# Designing an antibody against a Leptospira WGR domain

A lysine reaches out from a beta strand of the target, a WGR domain protein from Leptospira, and the starting antibody Fv surrounds it with its heavy CDR-H3 loop. The structures and binding changes that follow all come from computation, with none measured.

Target sequence: MKHYLTFQDDKSDKFWQIEVSENSFTVTYGKTGTSGQTQIKTFDDKEICLKEAKKLLSEKLKKGYVETDPPISSTSSDSSKKKTQLPQKLLFLKQNQK

Starting design, with each chain numbered sequentially: VH: QVQLVQSGAEVKKPGASVKVSCKASGYTFTSSQVQWVRQAPGQGLEWMGEITLINGKTEYTENFKDRVTMTRDTSTSTVYMELSSLRSEDTAVYYCARDPPGTSRLNYYAVWGQGTLVTVSS VL: DIQMTQSPSSLSASVGDRVTITCGASENIDDELNWYQQKPGKAPKLLIYGADKLEDGVPSRFSGSGSGTDFTLTISSLQPEDFATYYCQNAYDKPFTFGQGTKVEIK

Predicted structure:
Amino acid sequence: MKHYLTFQDDKSDKFWQIEVSENSFTVTYGKTGTSGQTQIKTFDDKEICLKEAKKLLSEKLKKGYVETDPPISSTSSDSSKKKTQLPQKLLFLKQNQK
Amino acid sequence: QVQLVQSGAEVKKPGASVKVSCKASGYTFTSSQVQWVRQAPGQGLEWMGEITLINGKTEYTENFKDRVTMTRDTSTSTVYMELSSLRSEDTAVYYCARDPPGTSRLNYYAVWGQGTLVTVSS
Amino acid sequence: DIQMTQSPSSLSASVGDRVTITCGASENIDDELNWYQQKPGKAPKLLIYGADKLEDGVPSRFSGSGSGTDFTLTISSLQPEDFATYYCQNAYDKPFTFGQGTKVEIK
Repeated sequence: MKHYLTFQDDKSDKFWQIEVSENSFTVTYGKTGTSGQTQIKTFDDKEICLKEAKKLLSEKLKKGYVETDPPISSTSSDSSKKKTQLPQKLLFLKQNQK
Repeated sequence: QVQLVQSGAEVKKPGASVKVSCKASGYTFTSSQVQWVRQAPGQGLEWMGEITLINGKTEYTENFKDRVTMTRDTSTSTVYMELSSLRSEDTAVYYCARDPPGTSRLNYYAVWGQGTLVTVSS
Repeated sequence: DIQMTQSPSSLSASVGDRVTITCGASENIDDELNWYQQKPGKAPKLLIYGADKLEDGVPSRFSGSGSGTDFTLTISSLQPEDFATYYCQNAYDKPFTFGQGTKVEIK
């Protein structure tokens, strides 16, 4: 389970990401364009971890976060051509821009 | 029942170090983070930093990063905060705190140690 | 760092009064704000998390509201045991800074 969310209004431009691995989930969040902060929570088993991660994801969606594609960083560094990307279209960023 | 029990009060001279312990019970020790908060006499609460218990990763505020070391011992379910080069301004009650276990809630400090008074005087 | 500014710094009120304490954040912290009560010689006690959610075992006369930068703790009918200092805390971004506190005194 891995989800990347953004929130943007006239005062905020931020991201929130959750990734489940075994019995732990990792939340990464912060202002768009930064590496953000990371929190790890560990549970007694995988099923509990996944349930709590889905609950947290649902709460963020209800607050007006929207799921988007993560920024183009290590995974698509040379997808079709080299890139030094545009700011508003994830221009040449290794970090989130939305 | 989750509890955090801290070591007893300490009296130190300027330039010394102090190491405060915080022992956890009542749940899986490594499930979350522990942070440290201090309070000087008659003053408010000051967040010092935190340690992630599963991997030992630490984060400190700029005010303390050169003098504080947080560690954990998973075999004894104990977290330590060591503050070096003590000054009279470091006289305070030092608290450990954490979020509740078994929930997805983050950064909710529902569980607190009883506090450790550290007095720095010459 | 996010600065948290509480108002007032102290107040006196009678039993039964409605008490309101405000907390302002220097930047948007969504609803990631906690309220604590602290009595002399004791550790802080969590009252409200996520701006408006009541911690288990906390009396329902306590309530929180707000989002973004402006937050309020309300005690609907002040009781003698509510004599304490109250702190807000940024729970959005590290460092998780506290307000300077509001001391509530019973007349």

That lysine is K41. It forms a salt bridge with heavy D99 and hydrogen-bonds to the CDR-H3 backbone. Residues marked heavy or light belong to the antibody, and all others to the target. Each step is compared with the baseline, the best design so far.

## Heavy D99->N / heavy T103->D / light F96->I

What happens if an acid moves along CDR-H3 while a light-chain ring is removed? Predicted binding is worse. Heavy N99 loses the salt bridge to K41, heavy D103 loses the backbone hydrogen bond to it, and light I96 no longer brushes Y29 and Q39. A relocated charge apparently cannot replace the original, though any of these substitutions may contribute.

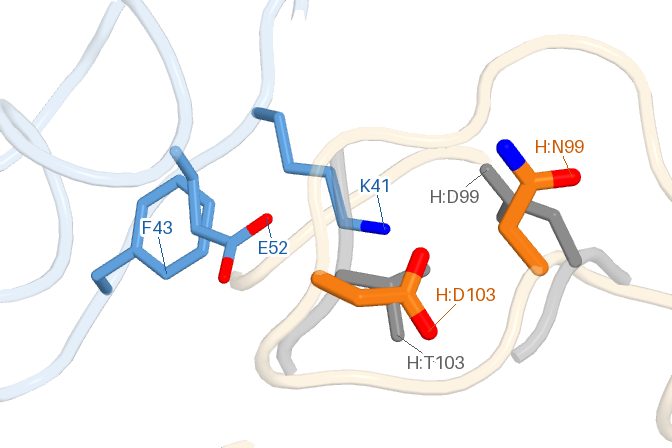
Heavy T103->D / heavy D99->N near K41, F43 and E52, with old side chains gray, new ones orange and target residues blue. Only one of the repeated predictions is pictured each time, with dashes for its possible hydrogen bonds; the text follows the consensus of the predictions, so the two can differ.

## Heavy R105->K / heavy L106->Y / light N28->H

How do lysine, tyrosine and histidine fare here? The variant is predicted to bind far worse and has no reliable placement. In the baseline, heavy R105 pairs with E59, heavy L106 rests against V27, Q39 and K41, and light N28 grazes S12. Tyrosine may crowd the strands, but the cause cannot be isolated.

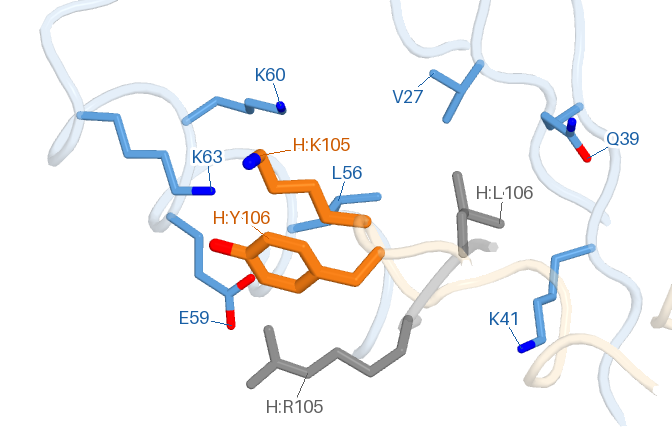
Heavy R105->K / heavy L106->Y, laid onto the earlier pose near V27, Q39, K41 and E59.

## Heavy S31->G

Does this CDR-H1 serine need its side chain? Predicted binding is about the same, so the baseline stays. Its hydrogen bond with T42 runs backbone to backbone, and glycine keeps it. Elsewhere, a little added packing accompanies the loss of the salt bridge from light E32 to K63.

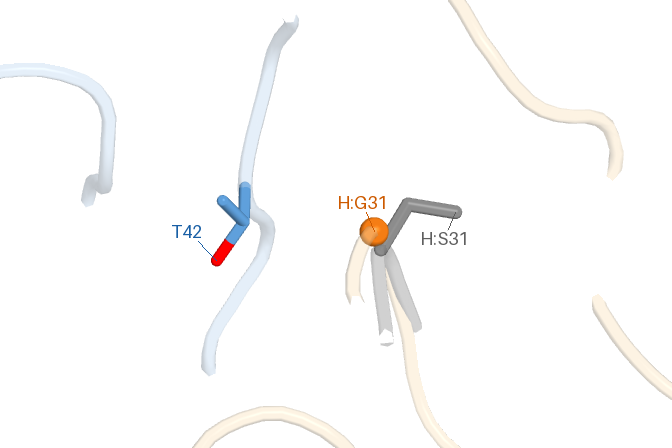
Heavy S31->G beside T42.

## Heavy S31->T / heavy S104->P / heavy R105->K

What about a proline in CDR-H3, with two conservative substitutions? The model expects worse binding and leaves the arrangement uncertain. Heavy S104 hydrogen-bonds to E52 through both side chain and backbone, whereas proline has neither hydroxyl nor backbone NH. That is a plausible cause, although the partners of T42 and E59 change too.

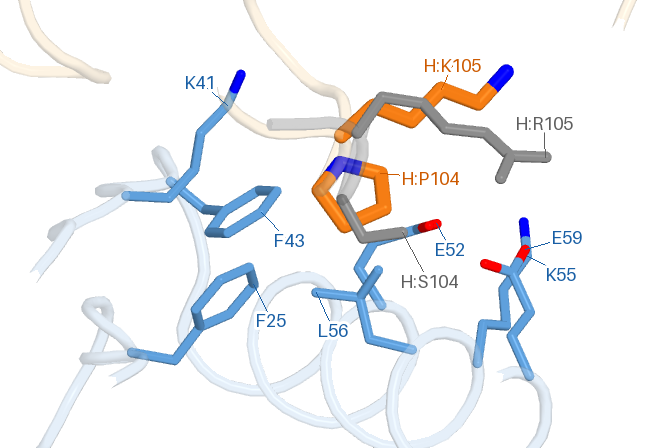
Heavy S104->P / heavy R105->K near F25, K41, E52 and E59.

## Light E27->W / light Y92->G

What comes of adding one ring and removing another? Predicted binding hardly moves, and neither substitution is kept. Light W27 grazes K11, where glutamate had no lasting partner. Light G92 gives up tyrosine's packing against K14 and its backbone bond to Y29. Those contacts may be dispensable, or the substitutions may offset each other.

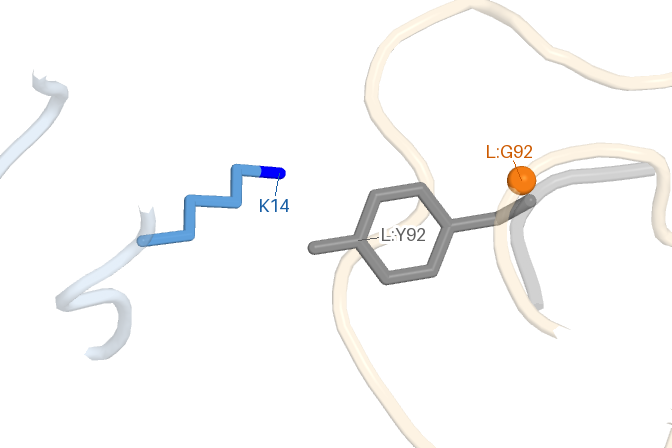
Light Y92->G beside K14.

## Heavy P100->L / heavy S104->Y / light K94->R

How does the site take larger side chains in both CDR3 loops? This design is predicted to bind better and becomes the baseline. Heavy Y104 keeps serine's contacts with F25 and the backbone bond to E52, spreads across helix residues K55, L56 and E59, and hydrogen-bonds to E59. Light R94 adds hydrogen bonds to Q37 and the T38 backbone, while heavy L100 preserves the backbone bond to K41. Broader packing and new polar contacts could both help.

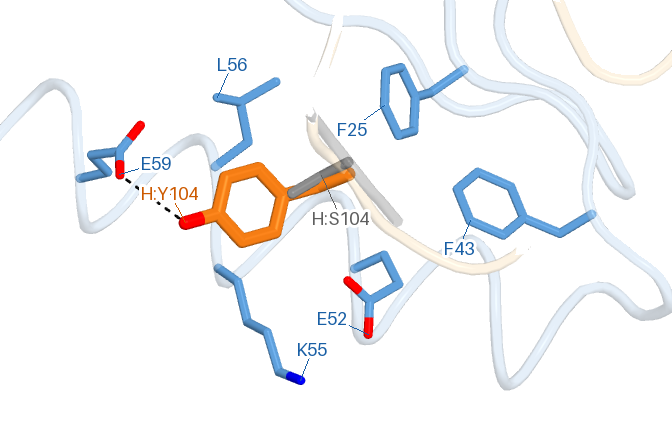
Heavy S104->Y among F25, E52, K55, L56 and E59.

## Heavy Y104->L

Can leucine stand in for that tyrosine? The prediction is far worse binding. Heavy L104 touches only E52 and K55, the antibody shifts, and CDR-H1 loses its bonds to D44 and T42. Hydrophobicity alone seems insufficient: tyrosine and the original serine both offer a hydroxyl to this acidic patch.

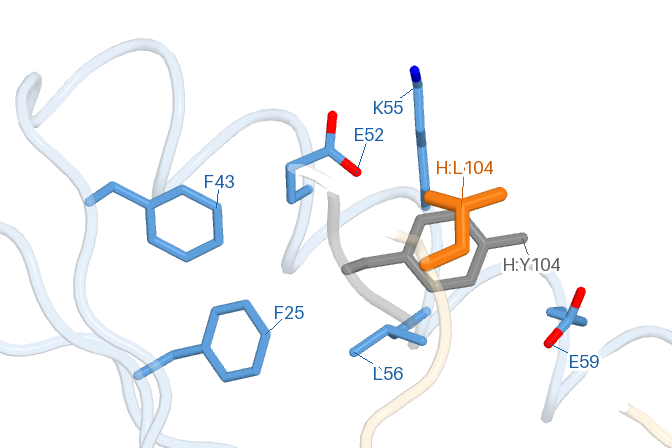
Heavy Y104->L near F25, E52, K55, L56 and E59.

## Heavy K57->Y / light Y92->I / light R94->T

What follows when two basic residues and a tyrosine are replaced? Computed binding is far worse. Light T94 still hydrogen-bonds to Q37 but loses arginine's packing there and the backbone-mediated bonds to Q37 and T38. Light I92 retains the bond to Y29, and heavy Y57 brushes Q88, where lysine was idle. Losing arginine's reach is a likely, unproven explanation.

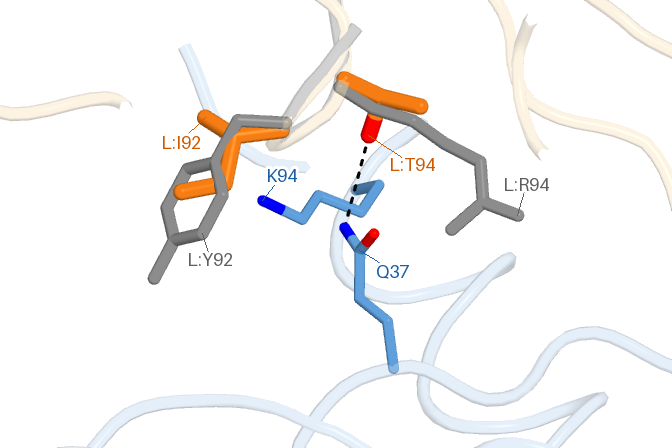
Light R94->T / light Y92->I near target Q37 and K94, with the old binder laid onto the new pose.

## Heavy N107->Y

Is there a place for a ring at this CDR-H3 position? The variant is predicted to bind far worse. Asparagine's hydrogen bond to Q39 disappears, and tyrosine finds no lasting partner. The antibody shifts, gaining packing against V27, F43 and K60 but losing bonds to K41 and D44. The small amide probably helps hold the loop in register.

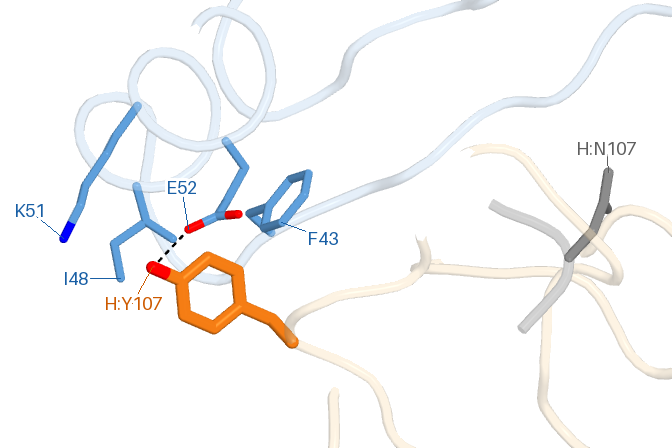
Heavy N107->Y near F43, I48, K51 and E52, with the old binder laid onto the new pose.

## Heavy D99->Q

Can an amide serve in place of this acid? Predicted binding is far worse, with no trustworthy docking. Glutamine cannot form aspartate's salt bridge with K41. Together with the earlier asparagine variant, this suggests that the charge matters.

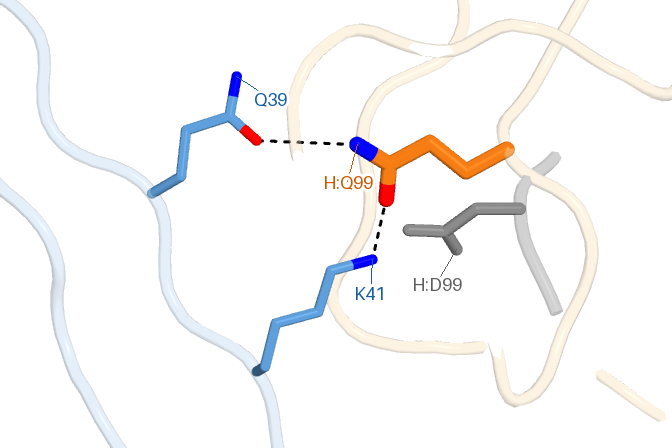
Heavy D99->Q near Q39 and K41.

## Light D93->E

What does one extra methylene do in CDR-L3? The design is predicted to bind better, and the substitution is carried forward. Aspartate hydrogen-bonded to Q37, whereas the longer glutamate lies against Y29. Light R94 also drops a hydrogen bond to Q37, so the contacts do not clearly explain the gain.

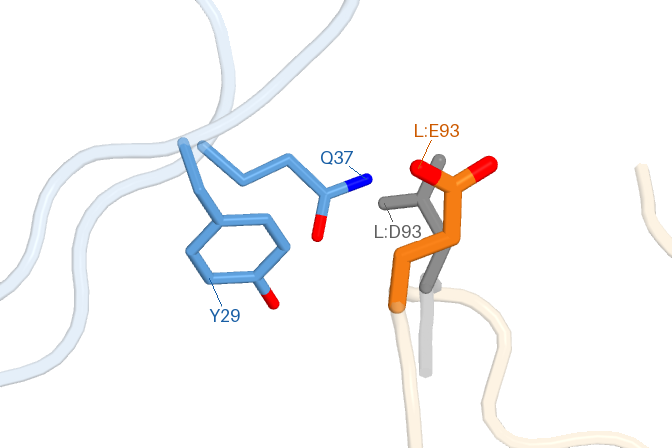
Light D93->E near Y29 and Q37.

## Heavy T103->W / light Y92->H / light E93->D

What if tryptophan and histidine arrive as that aspartate returns? Far worse binding is expected, and the model cannot place the antibody dependably. The baseline's backbone bonds from heavy T103 to K41 and light Y92 to Y29 can no longer be assessed. Tryptophan may be too bulky, but the step also reverses a favorable substitution.

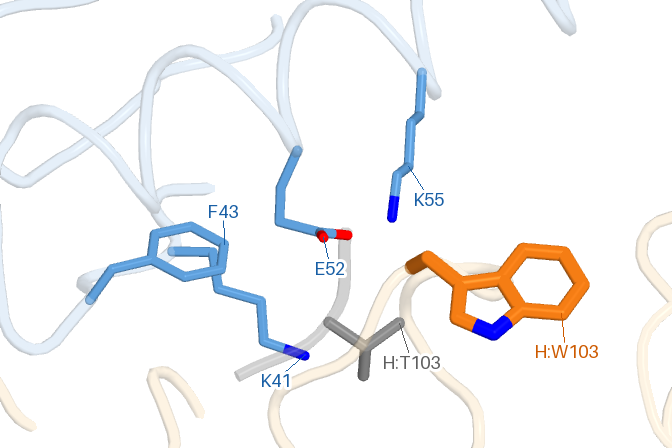
Heavy T103->W, laid onto the earlier pose near K41, F43, E52 and K55.

## Heavy R105->H / light E93->N

How do mostly neutral side chains compare with these charged ones? They are predicted to bind worse. Heavy H105 keeps the backbone bond to K41 but loses the salt bridge to E59, which light K53 picks up. Light N93 leaves Y29 for Q37, and CDR-L1 loses contacts with Y65 and K63. Arginine's reach and charge may suit E59 better, though both substitutions could matter.

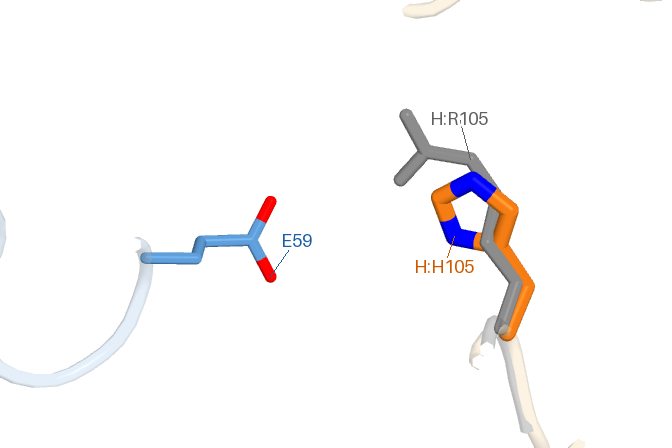
Heavy R105->H beside E59.

## Heavy L100->Y / heavy T103->V

Do these CDR-H3 side chains matter? Binding is predicted to be worse. Both positions keep their backbone bonds to K41, so the contacts leave the decline unexplained. Added bulk or the lost threonine hydroxyl might disturb the loop's shape.

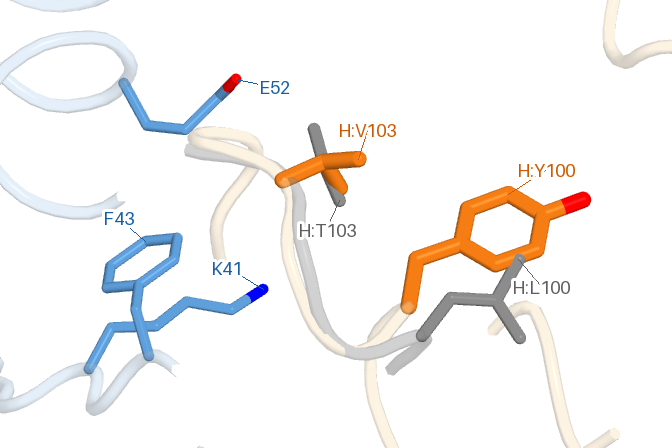
Heavy T103->V / heavy L100->Y near K41, F43 and E52.

## Heavy L106->M / light D30->E

What do longer, more flexible side chains bring? The pair is predicted to bind better and enters the baseline. Light E30 keeps aspartate's links to K14 and Y65, adds salt bridges to K60 and K63, and leans against Y65. Heavy M106 stays against Q39 and K41 but leaves V27. Light Y92 gains a bond to K14, while light N28 loses one to S12. Glutamate's reach into the lysine cluster is the likelier benefit, though it is not tested alone.

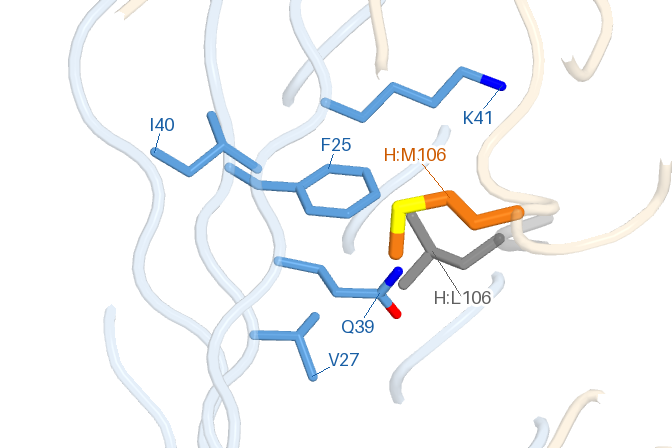
Heavy L106->M near V27, Q39 and K41.

## Heavy T28->V / heavy G102->S / heavy Y104->S

What happens with serines in CDR-H3 and a valine in CDR-H1? Predicted binding is worse. Heavy V28 lacks the hydroxyl that bonded to D44, and heavy S102, like glycine, only grazes F43 and E52. Heavy S104 hydrogen-bonds to E52 and touches L56 but gives up F25, K55 and E59. Either loss could contribute.

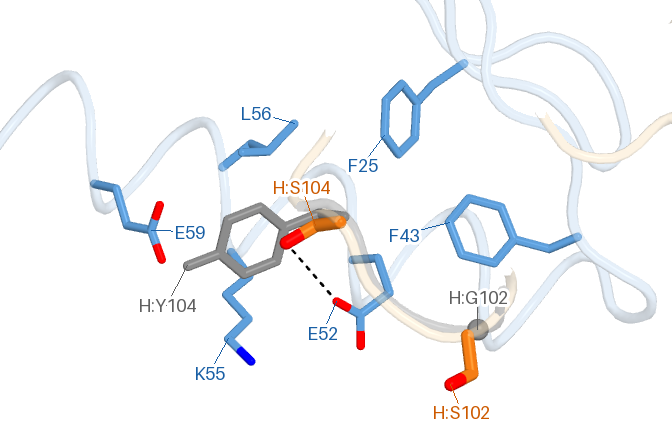
Heavy Y104->S / heavy G102->S near F25, F43, E52, K55, L56 and E59.

## What the target wants

The best design carries heavy P100->L / heavy S104->Y / heavy L106->M / light D30->E / light D93->E / light K94->R. It is predicted to bind far better than the start, with a confidently modelled interface.

Final design: VH: QVQLVQSGAEVKKPGASVKVSCKASGYTFTSSQVQWVRQAPGQGLEWMGEITLINGKTEYTENFKDRVTMTRDTSTSTVYMELSSLRSEDTAVYYCARDLPGTYRMNYYAVWGQGTLVTVSS VL: DIQMTQSPSSLSASVGDRVTITCGASENIEDELNWYQQKPGKAPKLLIYGADKLEDGVPSRFSGSGSGTDFTLTISSLQPEDFATYYCQNAYERPFTFGQGTKVEIK

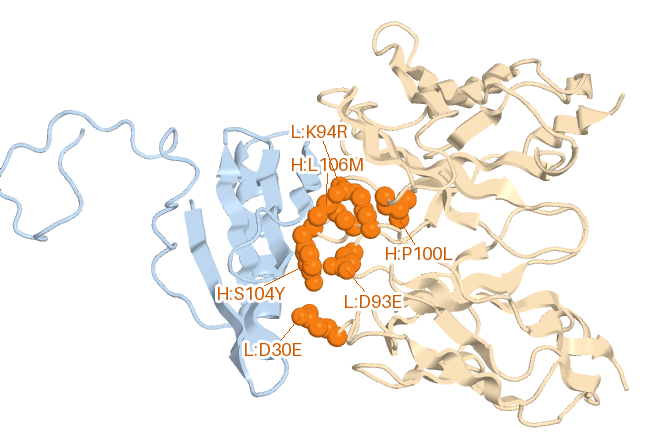
The final complex, with the target pale blue, the binder pale orange and side chains that differ from the start as orange spheres.

Along the strands, the predictions favor an acid at heavy 99 for K41, a small amide at heavy 107 for Q39, and a CDR-H3 backbone that stays bonded to K41. Across the helix, they favor tyrosine at heavy 104 and arginine at heavy 105 for E59. On the light chain, they favor acids at 30 to 32 facing K14, K60 and K63, glutamate at 93, and arginine at 94 for Q37 and T38. Support for heavy 105 and light 30 and 94 comes from combined substitutions, and light 31 and 32 are never varied.

The predictions argue against neutralizing heavy 99, or placing leucine at heavy 104 or tyrosine at heavy 107. More tentatively, they discourage proline at heavy 104 and bulky rings at heavy 100, 103 and 106, around K41.